# Substitutions in an antibody Fv modelled against YhbY

Target, the ribosome assembly RNA-binding protein YhbY: MSSLSPKEKRRLADSVQQEAPHVHVGKRGLCSEVLDEIDRQLEAREVIKVRILKSALQVENCDRKTLAKKLAEAVGAEILDIRGLTAVLYRKRRLYKR

Starting Fv, numbered sequentially along its heavy (H:) and light (L:) chains, with unprefixed residues below belonging to the target: VH: QVQLQESGPGLVKPSETLSLTCTVSGGSVSDLVYFWGWIRQPPGKGLEWIGSIRHGSKGNYNPSLKSRVTISVDTSKNQFSLKMNSMTAADTAVYYCARAKPPQGSSSGSRHALEFDYWGQGTLVTVSS VL: QSALTQPPSVSGAPGQRVAISCTGSSANIGDDSAVHWYQQLPRTAPKLLIYGNDKRPSGVPDRFSGSQSGTSASLVITGLQPEDEADYFCQSYDYSLRANVFGTGTKVTVL

This is the structural model for those sequences.
């Protein structure tokens, strides 16, 4: 059974704590361009920091936890942490050898 | 609760283009959490993924069919559609539309293995002279 | 093109256990893959039965269970019921074919 333990989640979230957000979600809200960027960053990094601007919450008419859940669900990622307007997402890459 | 219903012709002549529409109710084709897909099943045989699309993005197609398949979304009618060119007898099948999501959770691995959670009832398309 | 092989049929008496194998390759099943299973009752559309290797959607009885090991997956039905008589298909993504692929299908017969 491959679930992340609370300790593993904290370790991964801490690994990006000091980094600038890898993706910003702003006035365009939940749109295909934002989802494509999140997908690309997850494939490159596995663990990313997403900054959710207040304008995104206004456009989507929802709170930060709800928007983070929608973003994660749309790209098949797990939420490791939500603090303030920052969500840390994780998605393990498939390691396929040709 | 989401419901999907296929519509379109049941008979197509060889070399012509198949055009099918899936009407979505109880949900929205513009909901970016979901993909909208087409799967077919020749009579008495297994399932073949044709392709899937998220609104606002390019479609993803089975490479074996890619040259003759287009999937599109019509948000004003809350529908998505399939066009398949150059039909042959080998294309006779029941065609299903379906809603899907990427796999959920960090340990599932493949982000492309779509979960098809709601299906239409299917429509038989026969290719015959 | 299916890259996932299933036995054509399995059978069991009511109350028994049946298992359906789904044999793939490193291109489509592994420790980091997602395998889904579908039940297709006669003359109906497929219905999602198991997702993400081992998870059940709401409304699916716990007598259905899934697992993945190596390049194979398995669906197990315990306490077999007459209404379980159907075709069952596994599904994953194949990175070599760059396609979602379904297994060859297994007909479950309840004796």
């Amino acid at each position: 059974m491959s679930s992340l333990s609370p300790k593993e989640k904290r370790r991964l979230a801490d690994s990006v704590q000091q980094e600038a957000p890898h993706v910003h979600v702003g006035k365009r809200g939940l749109c295909s361009e934002v989802l494509d960027e999140i997908d690309r960053q997850l494939e490159a990094r596995e663990v990313i920091k997403v900054r959710i601007l207040k304008s995104a919450l206004q456009v989507e008419n929802c709170d930060r936890k709800t928007l983070a859940k929608k973003l994660a669900e749309a790209v098949g990622a797990e939420i490791l942490d939500i603090r303030g307007l920052t969500a840390v997402l994780y998605r393990k890459r498939r390691l396929y050898k040709r | 609760q989401v419901q999907l219903q296929e519509s379109g012709p049941g008979l197509v002549k060889p070399s012509e283009t198949l055009s099918l529409t899936c009407t979505v109710s109880g949900g929205s084709v513009s909901d970016l959490v979901y993909f909208w897909g087409w799967i077919r099943q020749p009579p008495g045989k297994g399932l073949e993924w044709i392709g899937s699309i998220r609104h606002g993005s390019k479609g993803n197609y089975n490479p074996s069919l890619k040259s003759r398949v287009t999937i599109s979304v019509d948000t004003s009618k809350n529908q998505f559609s399939l066009k398949m060119n150059s039909m042959t007898a080998a294309d006779t099948a029941v065609y299903y539309c379906a809603r899907a999501k990427p796999p959920q959770g960090s340990s599932s691995g493949s982000r492309h293995a779509l979960e098809f959670d709601y299906w239409g009832q299917g429509t038989l398309v026969t290719v015959s002279s | 093109q299916s890259a996932l092989t299933q036995p054509p049929s399995v059978s069991g008496a009511p109350g028994q256990r049946v298992a359906i194998s789904c044999t793939g390759s490193s291109a489509n099943i592994g420790d980091d893959s997602a395998v889904h299973w579908y039940q297709q009752l006669p003359r109906t559309a497929p219905k999602l039965l198991i997702y993400g290797n081992d998870k059940r959607p709401s409304g699916v009885p716990d007598r259905f269970s899934g697992s993945q090991s190596g390049t194979s997956a398995s669906l197990v039905i315990t306490g077999l019921q007459p209404e379980d008589e159907a075709d069952y298909f596994c599904q994953s993504y194949d990175y070599s074919l760059r396609a979602n692929v379904f297994g060859t299908g297994t007909k479950v017969t309840v004796l």

All structures and binding effects described here were computed, not measured.

## Step 1: H:Gly56→Ser and H:Ser107→Arg

In CDR-H2, the backbone of H:Gly56 hydrogen-bonded to Ser32; in CDR-H3, H:Ser107 rested against Ser2 and bonded to its backbone. The variant's affinity was estimated to be lower than that of the starting baseline, which was kept. The new serine only grazed Ser32, and the arginine only brushed Met1 and Ser3. Losing either hydrogen bond could have been responsible.

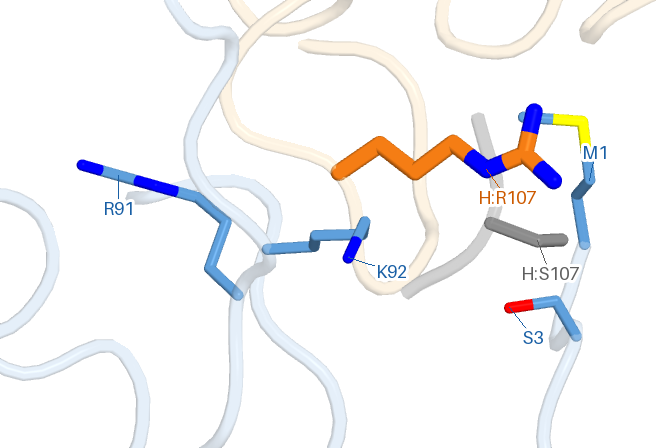
H:Ser107→Arg near Met1, Ser3, Arg91 and Lys92, with the old side chain gray, the new one orange and target residues blue. Only one of the repeated predictions is pictured each time, with dashes for its possible hydrogen bonds; the description keeps to bonds found in a majority of the models.

## Step 2: H:Ser57→Phe and L:Ile29→Thr

H:Ser57 lightly touched Ser32 and Asp36, while L:Ile29, in CDR-L1, grazed Arg94. The variant was thought to leave the Fv much less able to bind, and was dropped. No reliable pose emerged, and such faint original contacts did not explain why.

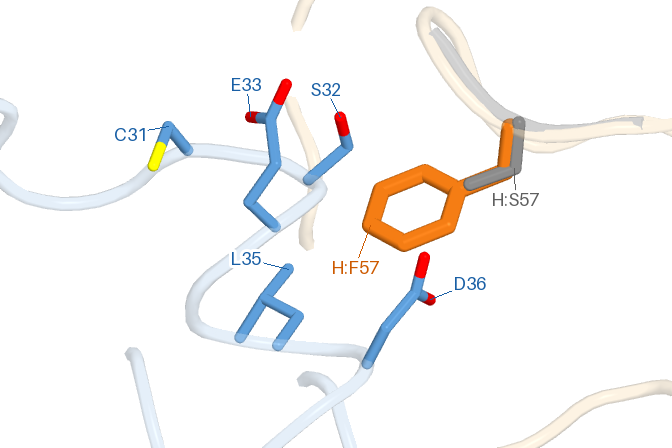
H:Ser57→Phe, overlaid on the earlier pose beside Ser32, Leu35 and Asp36.

## Step 3: L:Asp31→Gly

L:Asp31, in CDR-L1, had no consistent target contact. With glycine in its place, binding was expected to persist essentially unchanged, so the baseline stood. The glycine skimmed Arg94, Leu95 and Tyr96, and the acidic side chain appeared dispensable.

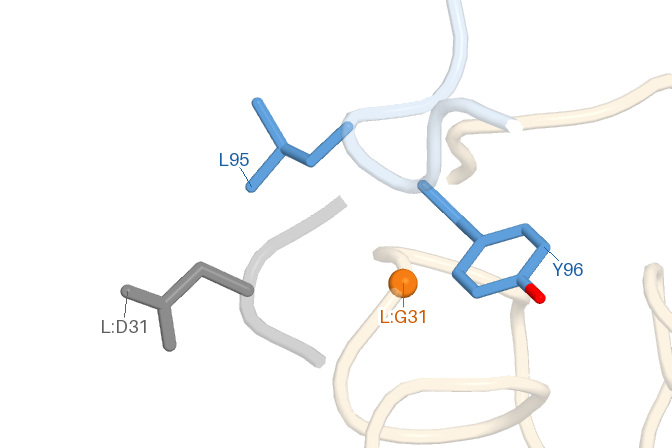
L:Asp31→Gly near Leu95 and Tyr96.

## Step 4: H:Leu32→Gln

H:Leu32, in CDR-H1, nestled against Leu30, Cys31 and Leu35. With glutamine there, the target was predicted to be held far more weakly, and the substitution was rejected. The complex could not be modelled with confidence. The two side chains are similar in size, so the likely problem was placing a polar amide against a hydrophobic patch.

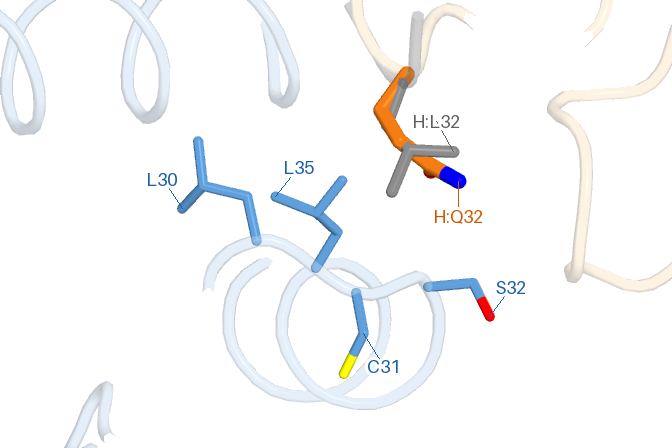
H:Leu32→Gln beside Leu30, Cys31, Ser32 and Leu35.

## Step 5: H:Ser107→Trp and L:Tyr95→Arg

H:Ser107 bonded to the Ser2 backbone, and L:Tyr95, in CDR-L3, lay against Arg94 and Tyr96. The pair greatly weakened predicted binding and was discarded. No dependable pose remained. Tryptophan may have crowded the interface, or the new arginine may have traded aromatic packing for repulsion from Arg94.

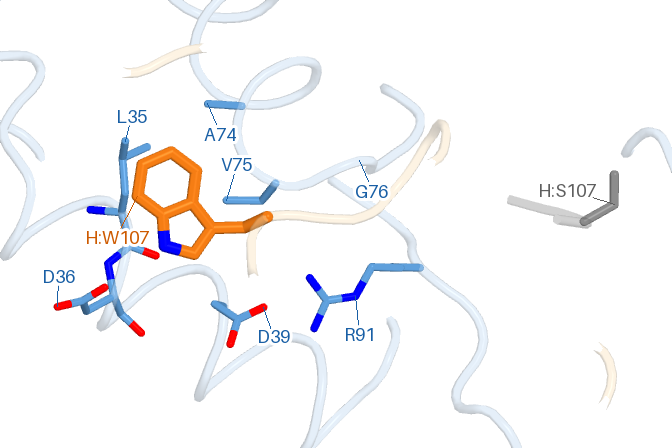
H:Ser107→Trp, overlaid on the earlier pose near Leu35, Asp39, Val75 and Arg91.

## Step 6: H:Ser108→Gly and L:Asp31→Gly

Neither H:Ser108, in CDR-H3, nor L:Asp31 touched the target consistently. The variant's affinity was estimated to be higher, and it became the baseline. H:Gly108 brushed Lys92, and the L:Gly31 backbone hydrogen-bonded to Arg94. Since L:Asp31→Gly alone had been neutral, the gain apparently required H:Gly108, by itself or in combination. Glycine's flexibility may have let the loop settle closer.

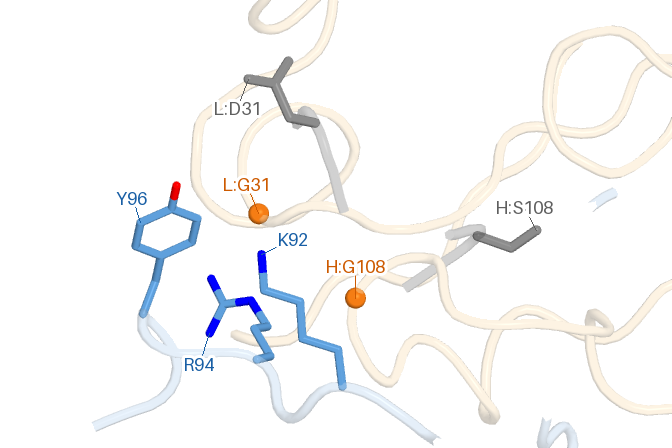
H:Ser108→Gly and L:Asp31→Gly with Lys92, Arg94 and Tyr96.

## Step 7: H:Pro103→Arg and H:Ser106→Ala

Within CDR-H3, H:Pro103 grazed Gly76, and H:Ser106 now leaned on Leu4 and Tyr90. The variant was thought to leave the Fv far less able to bind, and was set aside. The arginine found no stable partner, while the alanine's backbone bonded to Ser3. Either losing proline's rigidity or losing the serine's packing could have mattered.

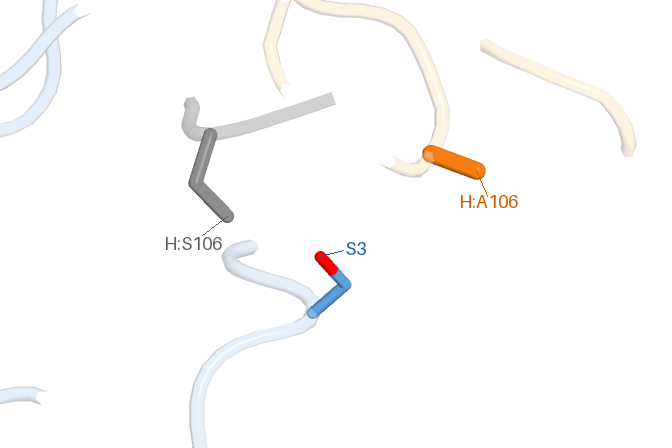
H:Ser106→Ala beside Ser3.

## Step 8: H:Val33→Glu and L:Lys55→Thr

H:Val33, in CDR-H1, sat against the helical residue Glu73; L:Lys55, in CDR-L2, made no regular contact. With both replaced, binding was expected to weaken sharply, and the baseline was retained. The model gave no trustworthy pose. Repulsion between the new glutamate and Glu73 was plausible, although neither substitution was tested alone.

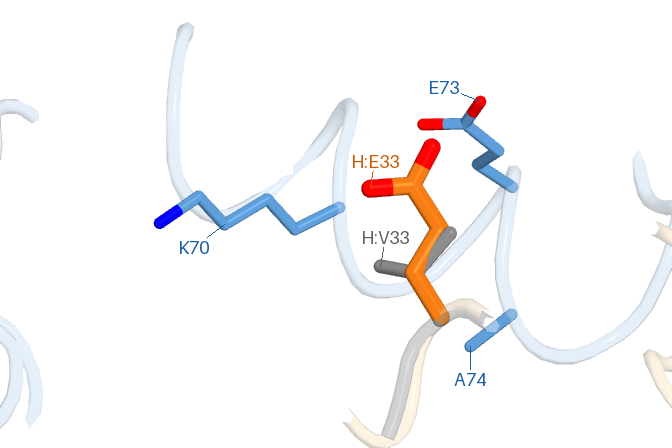
H:Val33→Glu, overlaid on the earlier pose beside Lys70, Glu73 and Ala74.

## Step 9: H:Pro102→Gly and H:Pro103→Asn

H:Pro102 pressed against Gly76, just beyond a target helix, and H:Pro103 touched it lightly. With these substitutions, the target was predicted to be held much more weakly, so neither was kept. The pose became uncertain. Consecutive prolines restrict a backbone, and removing both may have left CDR-H3 too mobile.

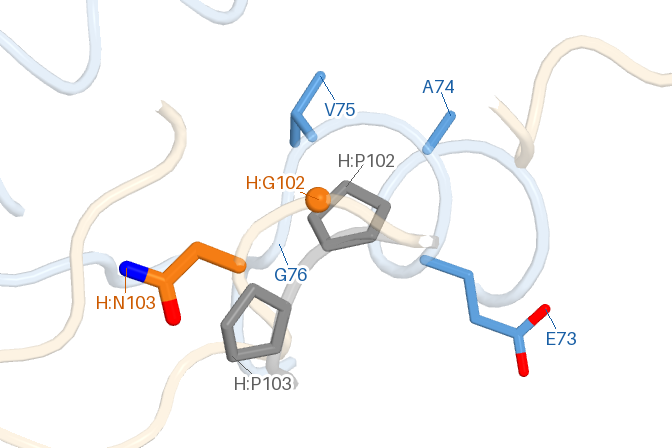
H:Pro102→Gly and H:Pro103→Asn beside Glu73, Ala74, Val75 and Gly76.

## Step 10: H:Pro102→Ala and H:Gln104→Gly

H:Pro102 contacted Gly76, while H:Gln104 lay along Glu73 and hydrogen-bonded to its backbone. The pair weakened predicted binding and was not adopted. Both replacements merely skimmed Gly76, and H:Ser106 came away from Leu4 and Tyr90. The smaller residues probably covered the helix end less well, and glycine had no amide side chain for bonding.

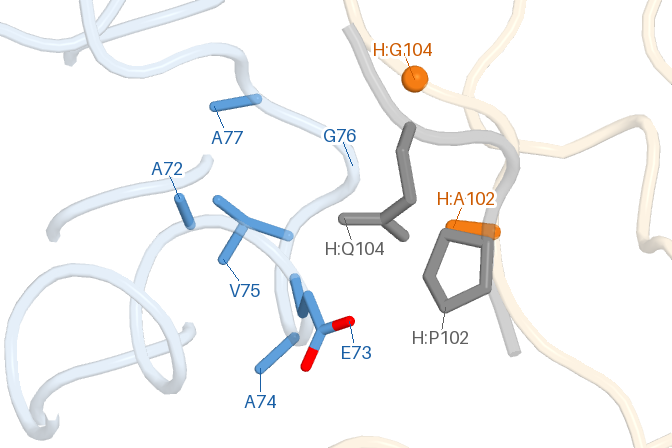
H:Pro102→Ala and H:Gln104→Gly near Glu73, Gly76 and Ala77.

## Step 11: H:Glu115→Leu and L:Asp32→Gly

H:Glu115, in CDR-H3, had no persistent contact, and L:Asp32, in CDR-L1, now only brushed Lys92. The variant's affinity was estimated to exceed the baseline's, and both substitutions were carried forward.

Neither new residue engaged the target steadily. Elsewhere, H:Leu32 gained packing on Leu30, and H:Gln104 settled against Gly76, moving its hydrogen bond from the Glu73 backbone to that of Ala77. The contact of H:Arg54 with Leu35 and the bond from L:Gly31 to Arg94 were lost. The benefit seemed indirect, perhaps through loop shape or reduced negative charge, and could not be assigned to either substitution.

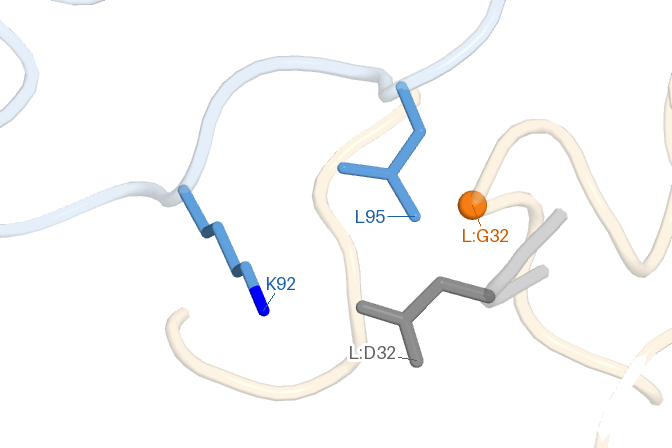
L:Asp32→Gly near Lys92 and Leu95.

## Step 12: H:Gly109→Arg

H:Gly109, in CDR-H3, made only glancing contact with Lys92. The arginine variant was thought to leave the Fv better able to bind, and became the baseline.

The pose shifted, and H:Arg109 lay against Arg94. H:Gly108 formed a backbone-to-backbone hydrogen bond with Lys92, H:Lys101 packed against Glu73, and H:Arg111 against Glu43. In exchange, H:Gly105 lost its backbone bond to Gly76, and H:Ser106 left Leu4 and Tyr90. Two arginines offer no charge attraction, so the gain more likely came from packing and a reseated loop.

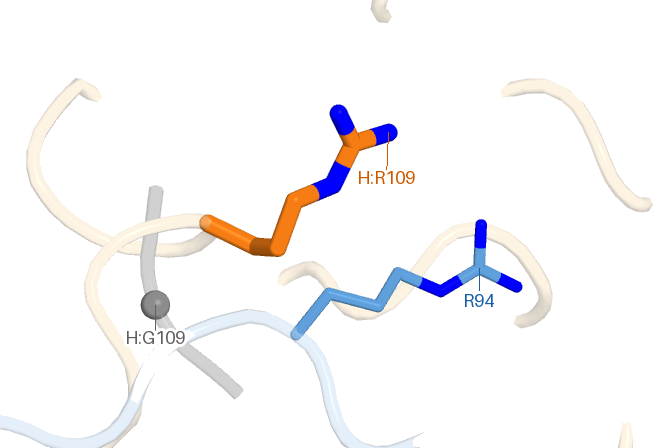
H:Gly109→Arg beside Arg94.

## Step 13: L:Ser96→Arg

L:Ser96, in CDR-L3, had no lasting target contact. With arginine there, binding was expected to weaken, and the baseline stayed. The arginine also found no partner, while H:Ser106 gained a backbone bond with Lys92, H:Arg111 packed against Arg91, and L:Tyr95 against Tyr96. These added contacts did not account for the decline.

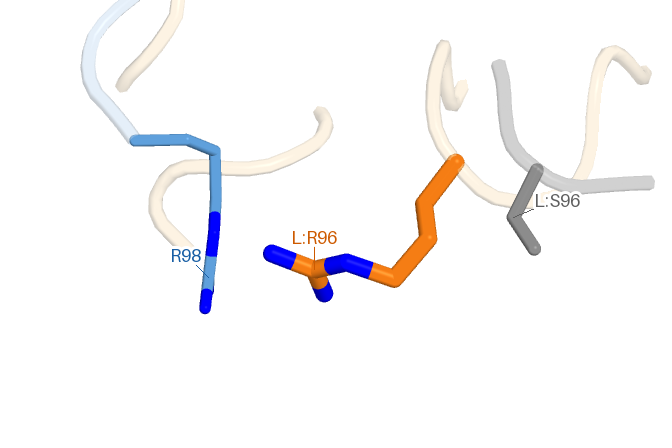
L:Ser96→Arg with the target's Arg98.

## Step 14: H:Gly105→Tyr

H:Gly105, in CDR-H3, lightly touched Gly76 and Glu78. With tyrosine there, the target was predicted to be held far more weakly, and glycine was retained.

The pose moved, leaving the tyrosine grazing Ser2. H:Pro102 lost Val75, H:Gly108 lost its bond to Lys92, and H:Arg111 packed on Asp39 instead of Glu43. New backbone bonds from L:Gly31 to Leu95 and Tyr96 apparently did not compensate. The loop probably lacked room for a ring or needed glycine's backbone freedom.

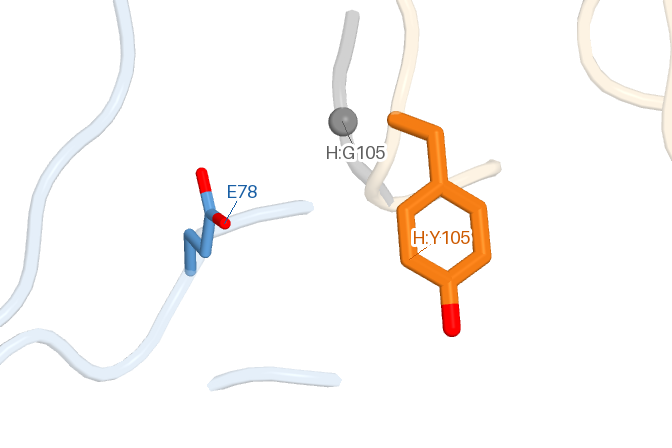
H:Gly105→Tyr near Glu78.

## Step 15: H:Pro102→Gly and H:Gln104→Val

H:Pro102 now covered Ala74, Val75 and Gly76, while H:Gln104 contacted Glu73 and Gly76 and bonded to the Ala77 backbone. The pair severely weakened predicted binding and was rejected. No convincing pose was obtained. Glycine lacks proline's packing surface and valine lacks glutamine's amide, so either could have loosened the hold on the helix end.

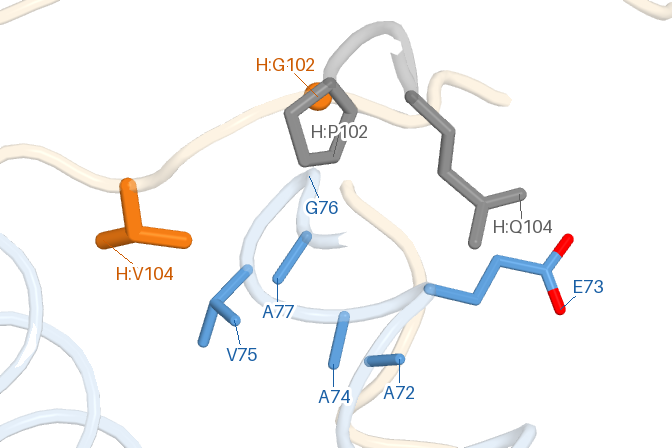
H:Pro102→Gly and H:Gln104→Val, overlaid on the earlier pose beside Glu73, Val75, Gly76 and Ala77.

## Step 16: H:Arg109→Pro and L:Arg98→Asp

H:Arg109 rested on Arg94; L:Arg98, in CDR-L3, made no steady contact. The variant's affinity was estimated to be close to that of the baseline, which was kept.

The proline packed against Glu43, and the aspartate remained unengaged. H:Ser110 gained hydrogen bonds to Asp39, and the H:Gly108 backbone gained one to Arg91. Meanwhile, H:Val33 lost its packing on Lys70, as did H:Lys101 and H:Gln104 on Glu73. Gains and losses may have balanced, suggesting that arginine was not the only workable residue at H:109.

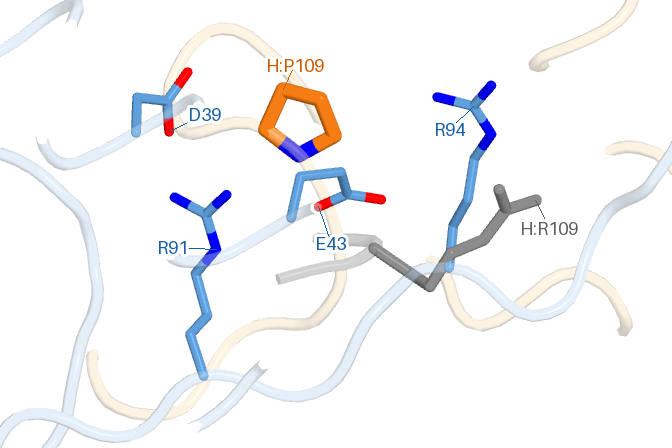
H:Arg109→Pro near Asp39, Glu43, Arg91 and Arg94.

## The resulting Fv

The best design came from step 12 and carried H:Ser108→Gly, H:Gly109→Arg, H:Glu115→Leu, L:Asp31→Gly and L:Asp32→Gly. Its interface was modelled with confidence, and its predicted binding was far better than at the start.

Final sequence: VH: QVQLQESGPGLVKPSETLSLTCTVSGGSVSDLVYFWGWIRQPPGKGLEWIGSIRHGSKGNYNPSLKSRVTISVDTSKNQFSLKMNSMTAADTAVYYCARAKPPQGSSGRSRHALLFDYWGQGTLVTVSS VL: QSALTQPPSVSGAPGQRVAISCTGSSANIGGGSAVHWYQQLPRTAPKLLIYGNDKRPSGVPDRFSGSQSGTSASLVITGLQPEDEADYFCQSYDYSLRANVFGTGTKVTVL

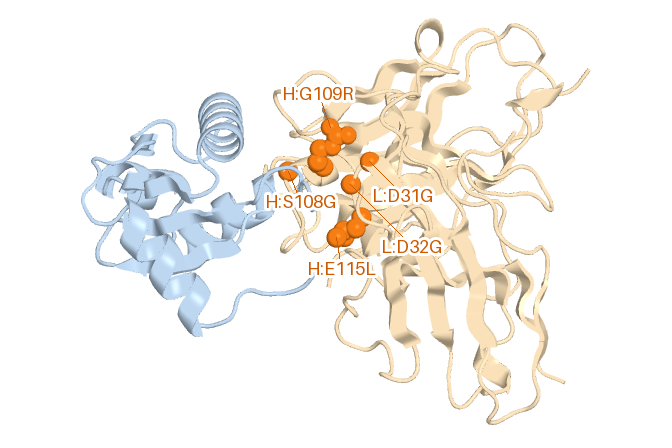
The whole final complex, with the target pale blue, the binder pale orange and side chains differing from the start shown as orange spheres.

## What YhbY wants from a binder

The predictions favored an interface carried by the heavy chain. They preferred hydrophobic H:Leu32 against Leu30 and Cys31, and retained nonpolar H:Val33 against Lys70 and Glu73. H:Arg54 packed on Leu35 and bonded to the Ala74 backbone, while H:Ser57 bonded to Ser32.

In CDR-H3, positive side chains met target acids: H:Lys101 formed a salt bridge with Glu73, and H:Arg111 with Asp39 and Glu43, despite nearby Arg91. These pairings were modelled but never tested by substitution. Rigid H:Pro102 and the amide of H:Gln104 fitted the stretch from Glu73 to Ala77. Glycine was favored at H:105 and at H:108, whose backbone bonded to Lys92, while arginine outperformed glycine at H:109.

The clearest things to avoid were glutamine at H:32, tyrosine at H:105 and, less severely, arginine at L:96. Paired substitutions gave less specific warnings against replacing H:Pro102, H:Pro103 or H:Gln104, placing an acid beside Glu73, or adding bulk at H:57 or H:107.